User: This site mixes acidic side chains with prolines, leucines and exposed backbone, so an antibody must satisfy charges while covering greasy patches. The target is a phage tail E family protein from Rhodospirillaceae.

Target sequence: MTNTNTVTVKFKVPLPYGDALLEELTLRKPKAGDLRGLKMSGLIELDVDTILKIVPRIASPHVVEAQLWELEADDLARLSNGVVGFFQ

Starting antibody Fv: VH: QVQLQQSGAEVKKPGESLKISCKGSGYTETYPGYGWVRQMPGKGLEWMGIIYPRISFIRYSPSFQGQVTISADKSISTAYMQWSSLKASDTAMYYCARRSRIIKFPSSSYSSDYKDIWGQGTMVTVSS VL: DIQMTQSPSTLSASVGDRVTITCRASQSLYRRLAWYQQKPGKAPKLLIYQGNILQSGVPSRFSGSESGTEFTLTISSLQPDDFATYYCQQRFIWGRTFGQGTKLEIK

The two are predicted to dock like this:
């Protein structure tokens, strides 16, 4: 039984992160404050801009949107599915 | 132990090409990254760029974009820096540096053990 | 890019003094800051990483601290071997900018 308040997204290609590489990113379940200024339709439809805005608000370790721009498309899809899974 | 051995000092004339190397030994990093740093005589350290060969990641400082080419040969654990046409202002010490650790998750168990390995430097002198 | 502003440019002090060198980042670094020592003709040597973690083999008189975007390197009791130039470097994003450097001169 996994912790339902978090999900860990493993990357196929490590993400550059300053002087390090991230092999994974842990997301906590968003609260209403984390969704401020975002459209639920963007989250449900996997809108890239919406995903890249919410992830910095809920990720561990802390990342910024610009670091996420380096994700391969399939790893972005994995990350997006991790986010959307909280709304199922 | 991870070590970085750089190619020897170079004395060149303006307009000549040059390729210098930084060879890693000692292993074990799955995704080695090679950073390059310039130090002009009497000046501070300037970050030039980095390559992670196994993930096809190359990034340059804006000041060096288009001025040099960073490359690598994964099969011999060697990174390169290359000029197509040297200028007198390229006279400097050039260091390569490599980190040896990937950050693991979850972040609360984030290891602080960290190795920062520098080559001995390659002095490049460009003069008429 | 993240700008690193290091001060002072030159610092003169006596053996036994407590000295402090400061770097200010143009944005938050989330502890991803390193301090280097460089002696003439030598490659830089890592002293402190992640803002306050002492590299193995570095004397305990060296320490680092941070407050917001301001980072400090402190040498608690200056020794003759500490004559060198010191640099901070941000390591949060791949454009790993250095501070301008501080030359520490021992009186």

Model: Every structure and binding effect here is computed, not measured. H: and L: mark the binder's heavy and light chains, each numbered sequentially, and unprefixed residues are the target's. Each mutant is compared with the parent sequence, the best design so far, and replaces it only if predicted to bind better.

User: Tell me whether H:Arg99Val with L:Phe92Val affects binding.

Model: It seems to: predicted binding weakens greatly. In the parent, H:Arg99 in CDR-H3 hydrogen-bonds to the Asp19 backbone, while L:Phe92 in CDR-L3 rests against Tyr17, Val64 and Gln67. Short valines probably cannot fill these roles, though the mutant's placement is too uncertain to tell.

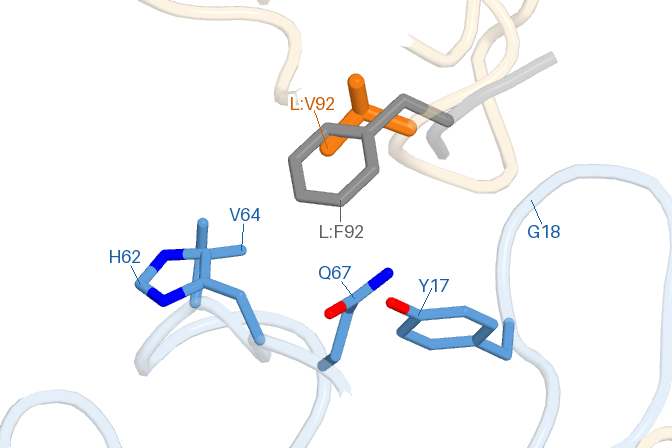
L:Phe92Val near Tyr17, Val64 and Gln67, with the old side chain gray, the new one orange and target residues blue. In every panel, a dashed line is a polar contact in that particular model; the text counts only contacts that most of the models share.

User: With L:Arg32Ser and L:Trp94Tyr, does the binder become less sticky?

Model: Yes, less sticky in the prediction. L:Tyr94 gains a hydrogen bond to the Pro16 backbone, where tryptophan only grazes Gly18. But serine removes CDR-L1's salt bridge to Asp19, plausibly the greater loss.

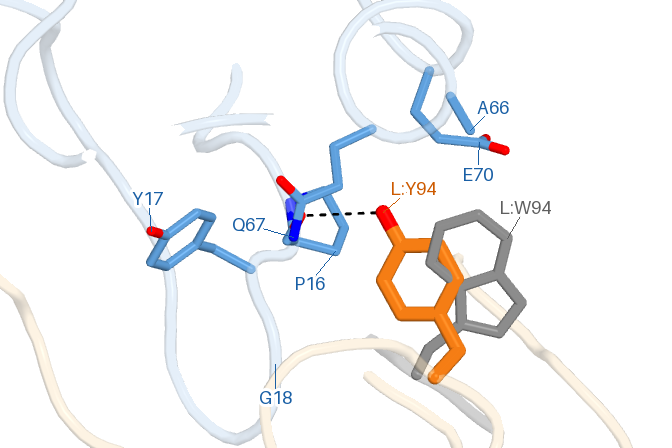
L:Trp94Tyr beside Pro16 and Gly18.

User: Is H:Ile102Phe with L:Phe92Trp favourable?

Model: No, it is predicted to be unfavourable. H:Phe102 adds Leu21 to its Glu23 contact. L:Trp92 keeps Tyr17 and reaches His62, but loses Val64 and a backbone hydrogen bond to Gly18, so the larger ring may fit less well.

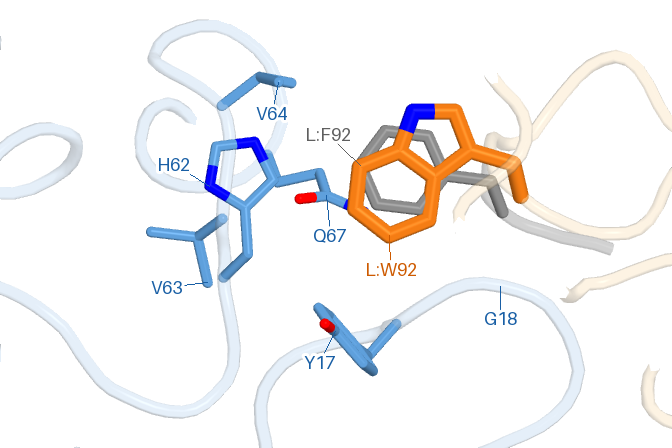
L:Phe92Trp among Tyr17, Gly18, His62 and Val64.

User: Claim: H:Tyr52Phe with H:Tyr110Trp beats the parent sequence. Agree or disagree?

Model: Agree, it is predicted to bind better, and both mutations carry forward. In CDR-H2, H:Phe52 covers Ala20 as well as Leu21, while H:Trp110 in CDR-H3 reaches Pro61, where tyrosine has no lasting contact. Either could help by burying more nonpolar surface.

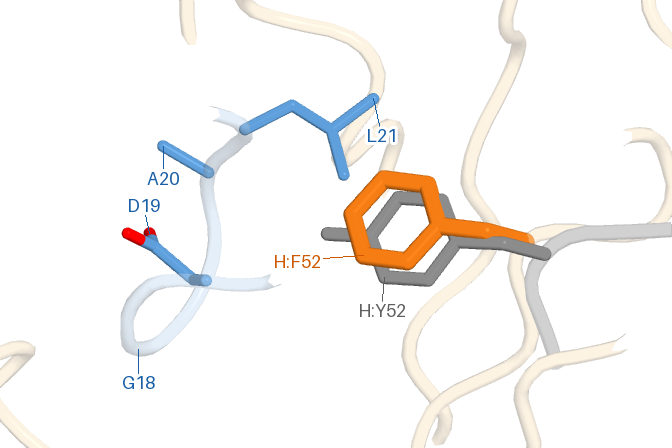
H:Tyr52Phe beside Ala20 and Leu21.

User: Does H:Tyr31Phe with H:Phe105Tyr affect binding?

Model: It appears to: modelled binding weakens. H:Tyr31 in CDR-H1 lies against Pro14 and Leu21, but phenylalanine holds neither, and H:Tyr105 trades Pro61 for Thr26. Lost nonpolar contact may be the cost, although the contacts don't explain why the hydroxyl at H:31 would matter.

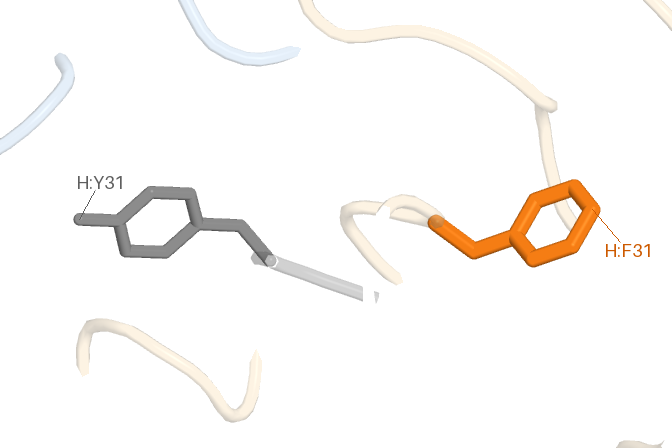
H:Tyr31Phe with the parent overlaid on the mutant's pose, and no target residue near enough to draw.

User: Do H:Phe105Leu and L:Arg91Thr make it less sticky?

Model: No, it is predicted to be about equally sticky, so the parent stays. H:Leu105 lets go of Pro61, and L:Thr91 touches Asp19 without arginine's salt bridge. New contacts may compensate: H:Lys104 hydrogen-bonds to Thr26, and H:Trp110 meets Leu22 and Glu24.

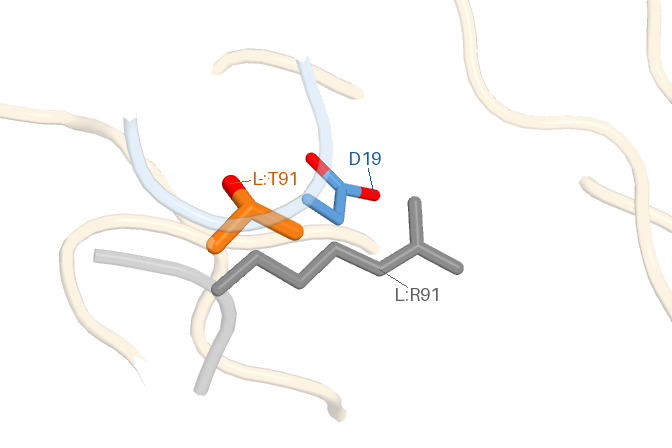
L:Arg91Thr next to Asp19.

User: Could you say whether H:Ile55Thr with L:Arg32Pro is favourable?

Model: No, the prediction is strongly unfavourable, with no reliable placement on the target. Threonine brings polarity to where H:Ile55 covers Val13 and Pro16. Proline cannot replace L:Arg32's salt bridge to Asp19 and might also distort the loop.

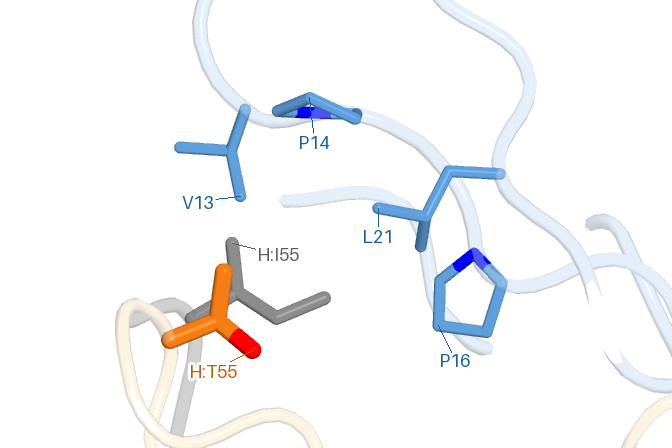
H:Ile55Thr overlaid on the parent's pose, near Val13, Pro14, Pro16 and Leu21.

User: Claim: H:Phe52Leu with L:Trp94Met is a better binder.

Model: Disagree; it is expected to bind worse. H:Leu52 keeps Leu21 but loses Ala20, and H:Ile50 loses Asp19. L:Met94 still touches Pro16 and Gly18, without the hydrogen bond this parent's tryptophan makes to the Gly18 backbone. Both smaller side chains may leave a looser fit.

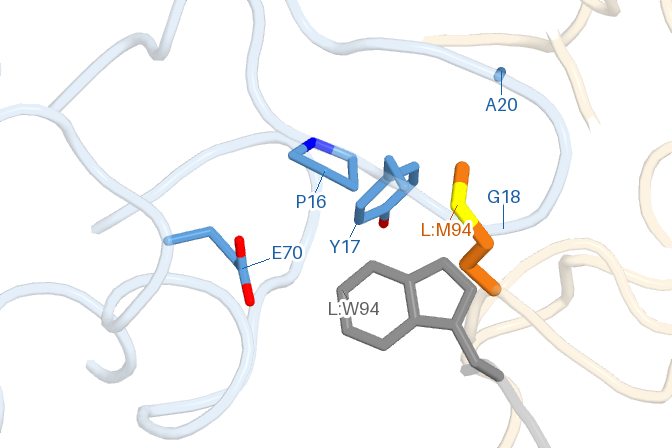
L:Trp94Met beside Pro16 and Gly18.

User: Tell me whether H:Phe57His with L:Arg91Asn affects binding.

Model: It seems to: computed binding weakens. H:His57 keeps Pro16 but loses phenylalanine's contact with Glu70. L:Asn91 gives up the Asp19 salt bridge, though L:Arg96 forms one instead. Since the L:Thr91 mutant tolerates that loss, the histidine is the likelier cause.

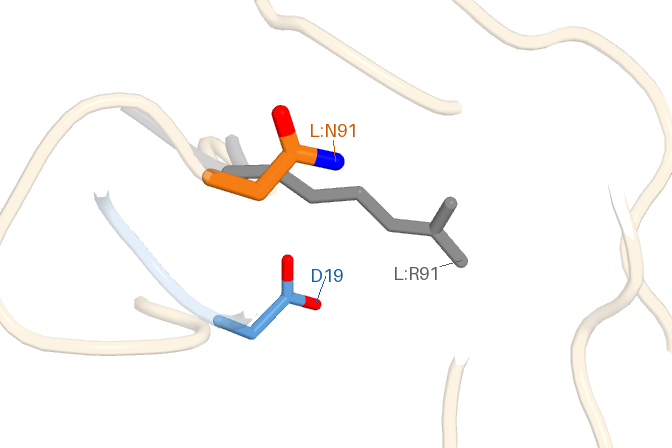
L:Arg91Asn next to Asp19.

User: With H:Tyr31Met and H:Arg59Glu, is it less sticky?

Model: Yes, predicted stickiness falls. H:Met31 loses Pro14 and Leu21, and reversing the charge at H:59 breaks the salt bridge to Glu70, which would tend to repel glutamate. L:Phe92 also slips off Tyr17 and loses its hydrogen bond to Gln67.

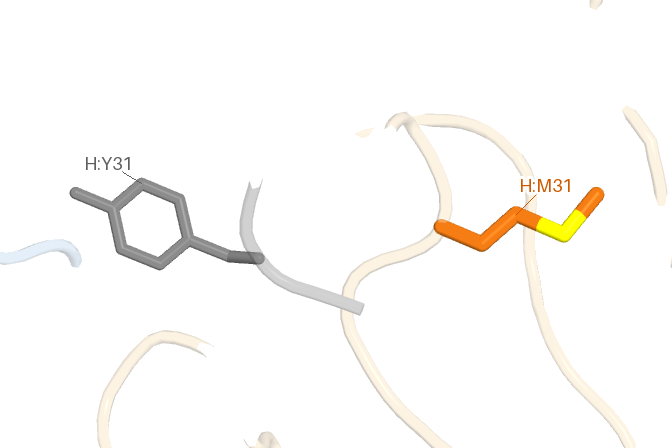
H:Tyr31Met with the parent overlaid on the mutant's pose, and no target residue within drawing range.

User: Is H:Arg101Leu with L:Tyr30Ile a favourable change?

Model: No, it is modelled as unfavourable. H:Leu101 keeps the backbone hydrogen bond to Leu21 and touches Ala20, but H:Phe52 loses Ala20. L:Ile30 still meets His62 without tyrosine's hydrogen bond. That loss, or less positive charge facing an acidic surface, could be responsible.

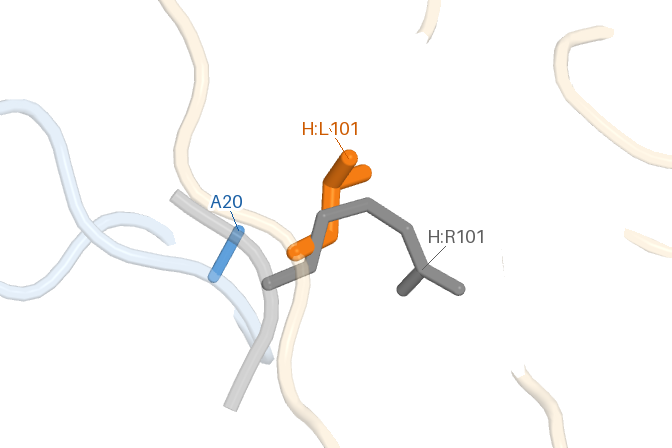
H:Arg101Leu beside Ala20.

User: Claim: H:Phe57Leu with H:Ile103Leu improves on the parent sequence.

Model: Disagree; predicted binding is worse. Like histidine, H:Leu57 keeps Pro16 but loses Glu70, and neighbouring H:Ile55 leaves Val13 and Pro16. H:Leu103 loses isoleucine's contacts with Ala20, Leu22 and the Leu21 backbone. Staying hydrophobic is apparently not enough, so shape may matter too.

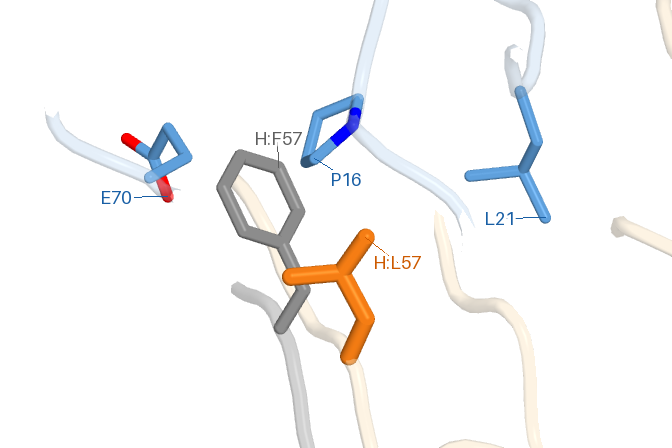
H:Phe57Leu near Pro16, Leu21 and Glu70.

User: Do L:Trp94Tyr and L:Arg96Leu affect binding?

Model: They seem to: predicted binding improves, and this mutant becomes the parent sequence. L:Tyr94 gives up tryptophan's hold on Pro16 and Gly18, but L:Leu96 settles against Gly18 and Asp19, where this parent's arginine makes no stable contact. Leucine may fit better at a spot already rich in arginines. The same tyrosine appears in an earlier mutant predicted to be weaker, which points toward leucine without isolating it.

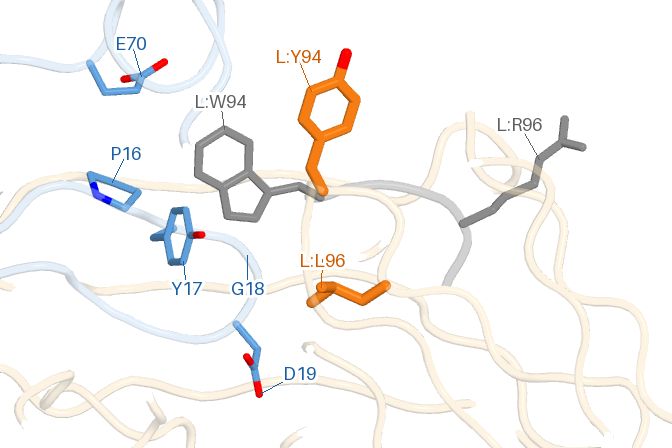
L:Trp94Tyr and L:Arg96Leu near Pro16, Gly18 and Asp19.

User: Does the H:Ile103Leu, L:Arg91Thr mutant become less sticky?

Model: No, it is about equally sticky in the model and is not kept. H:Ile103 has no persistent contact in this parent, whereas leucine meets Tyr17, Leu22 and the Leu21 backbone, and H:Lys104 pairs with Glu23. These gains may offset losing L:Arg91's salt bridge to Asp19 and H:Trp110's hold on Ser60.

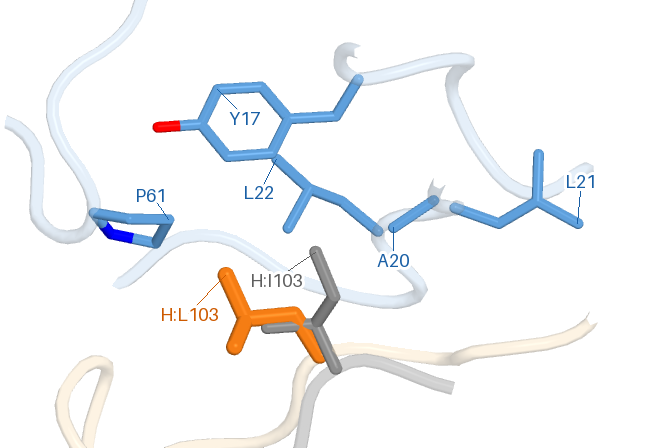
H:Ile103Leu among Tyr17, Leu21 and Leu22.

User: Is H:Ile55Glu with H:Ile103Leu favourable?

Model: No, it is predicted to be highly unfavourable, and the binder sits differently. H:55 leaves Val13, Pro16 and Leu21 for Val64 and Glu65, hydrogen-bonding to the Glu65 backbone but facing a like charge. H:Leu103 only brushes Val48. The previous mutant tolerates that leucine, so putting a charge on a greasy patch is the likelier problem.

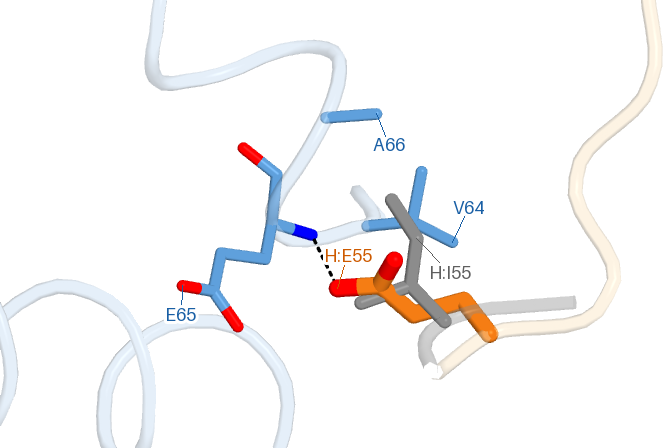
H:Ile55Glu near Val64, Glu65 and Ala66, with the parent overlaid on the mutant's pose.

User: Claim: H:Tyr31Asp with H:Ile50Val binds better than the parent sequence.

Model: Disagree; it is predicted to bind far worse. H:Asp31 abandons Pro14 and Leu21, and the shorter H:Val50 no longer reaches Asp19. H:Arg99's salt bridge to Asp19 and H:Trp110's hydrogen bond to Ser60 also disappear, suggesting disruption across the interface.

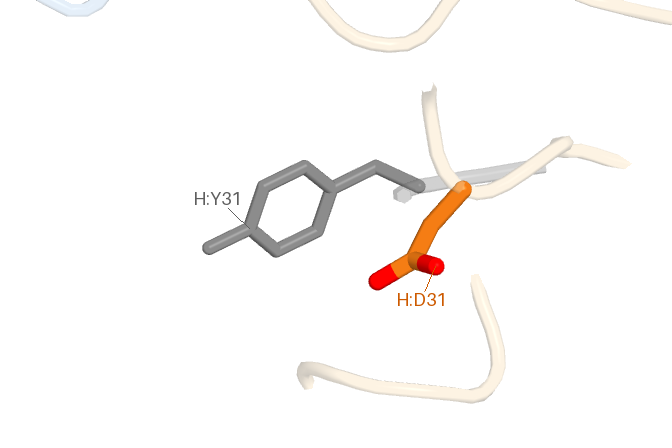
H:Tyr31Asp with the parent overlaid on the mutant's pose, and no target residue close enough to show.

User: Tell me whether H:Phe52Trp with L:Leu96Ile affects binding.

Model: It doesn't appear to: predicted binding is about the same, and the parent stays. H:Trp52 keeps Ala20 and Leu21 and adds Asp19, while L:Ile96 loses Gly18 and Asp19. The gain and loss may cancel.

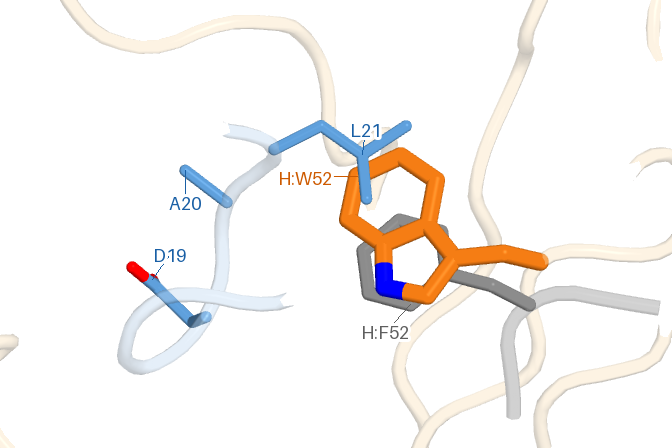
H:Phe52Trp beside Asp19, Ala20 and Leu21.

User: Which design is best overall, and what does this target want?

Model: The best carries H:Tyr52Phe, H:Tyr110Trp, L:Trp94Tyr and L:Arg96Leu. It is predicted to bind far better than the starting design, with moderate confidence in the modelled interface.

Final sequence: VH: QVQLQQSGAEVKKPGESLKISCKGSGYTETYPGYGWVRQMPGKGLEWMGIIFPRISFIRYSPSFQGQVTISADKSISTAYMQWSSLKASDTAMYYCARRSRIIKFPSSSWSSDYKDIWGQGTMVTVSS VL: DIQMTQSPSTLSASVGDRVTITCRASQSLYRRLAWYQQKPGKAPKLLIYQGNILQSGVPSRFSGSESGTEFTLTISSLQPDDFATYYCQQRFIYGLTFGQGTKLEIK

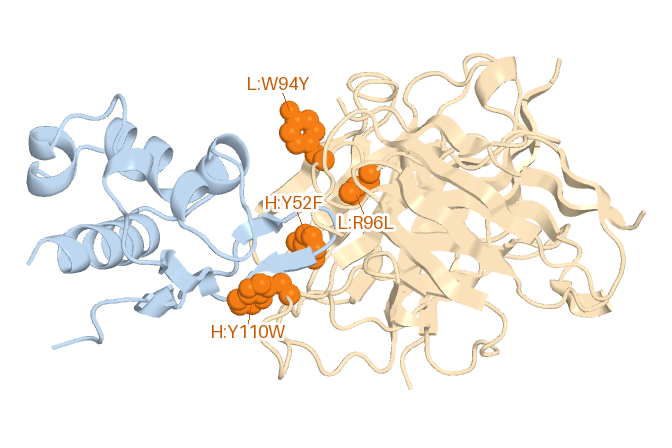
The final complex, with the target pale blue, the binder pale orange and side chains that differ from the start as orange spheres.

Model: The mutations come in pairs, so individual roles remain inferences. The predictions favour positive charge facing the target's acids: L:Arg32 and H:Arg99 at Asp19, H:Arg59 at Glu70 and H:Arg101 at Glu23. Not every arginine is needed, since L:91 can tolerate threonine and the best design has leucine at L:96.

They also favour well-fitted cover for the nonpolar surface. That means tyrosine at H:31 over Pro14 and Leu21, phenylalanine or possibly tryptophan at H:52 over Ala20 and Leu21, isoleucine at H:55 over Val13 and Pro16, and phenylalanine at H:57 between Pro16 and Glu70. H:Trp110 covers Pro61, L:Tyr30 meets His62, and L:Phe92 spans Tyr17 and Val64.

The changes to avoid, by these predictions, are acids at H:31, H:55 or H:59, polar replacements at H:55 or H:57, removal of L:Arg32, and a smaller or larger side chain at L:92.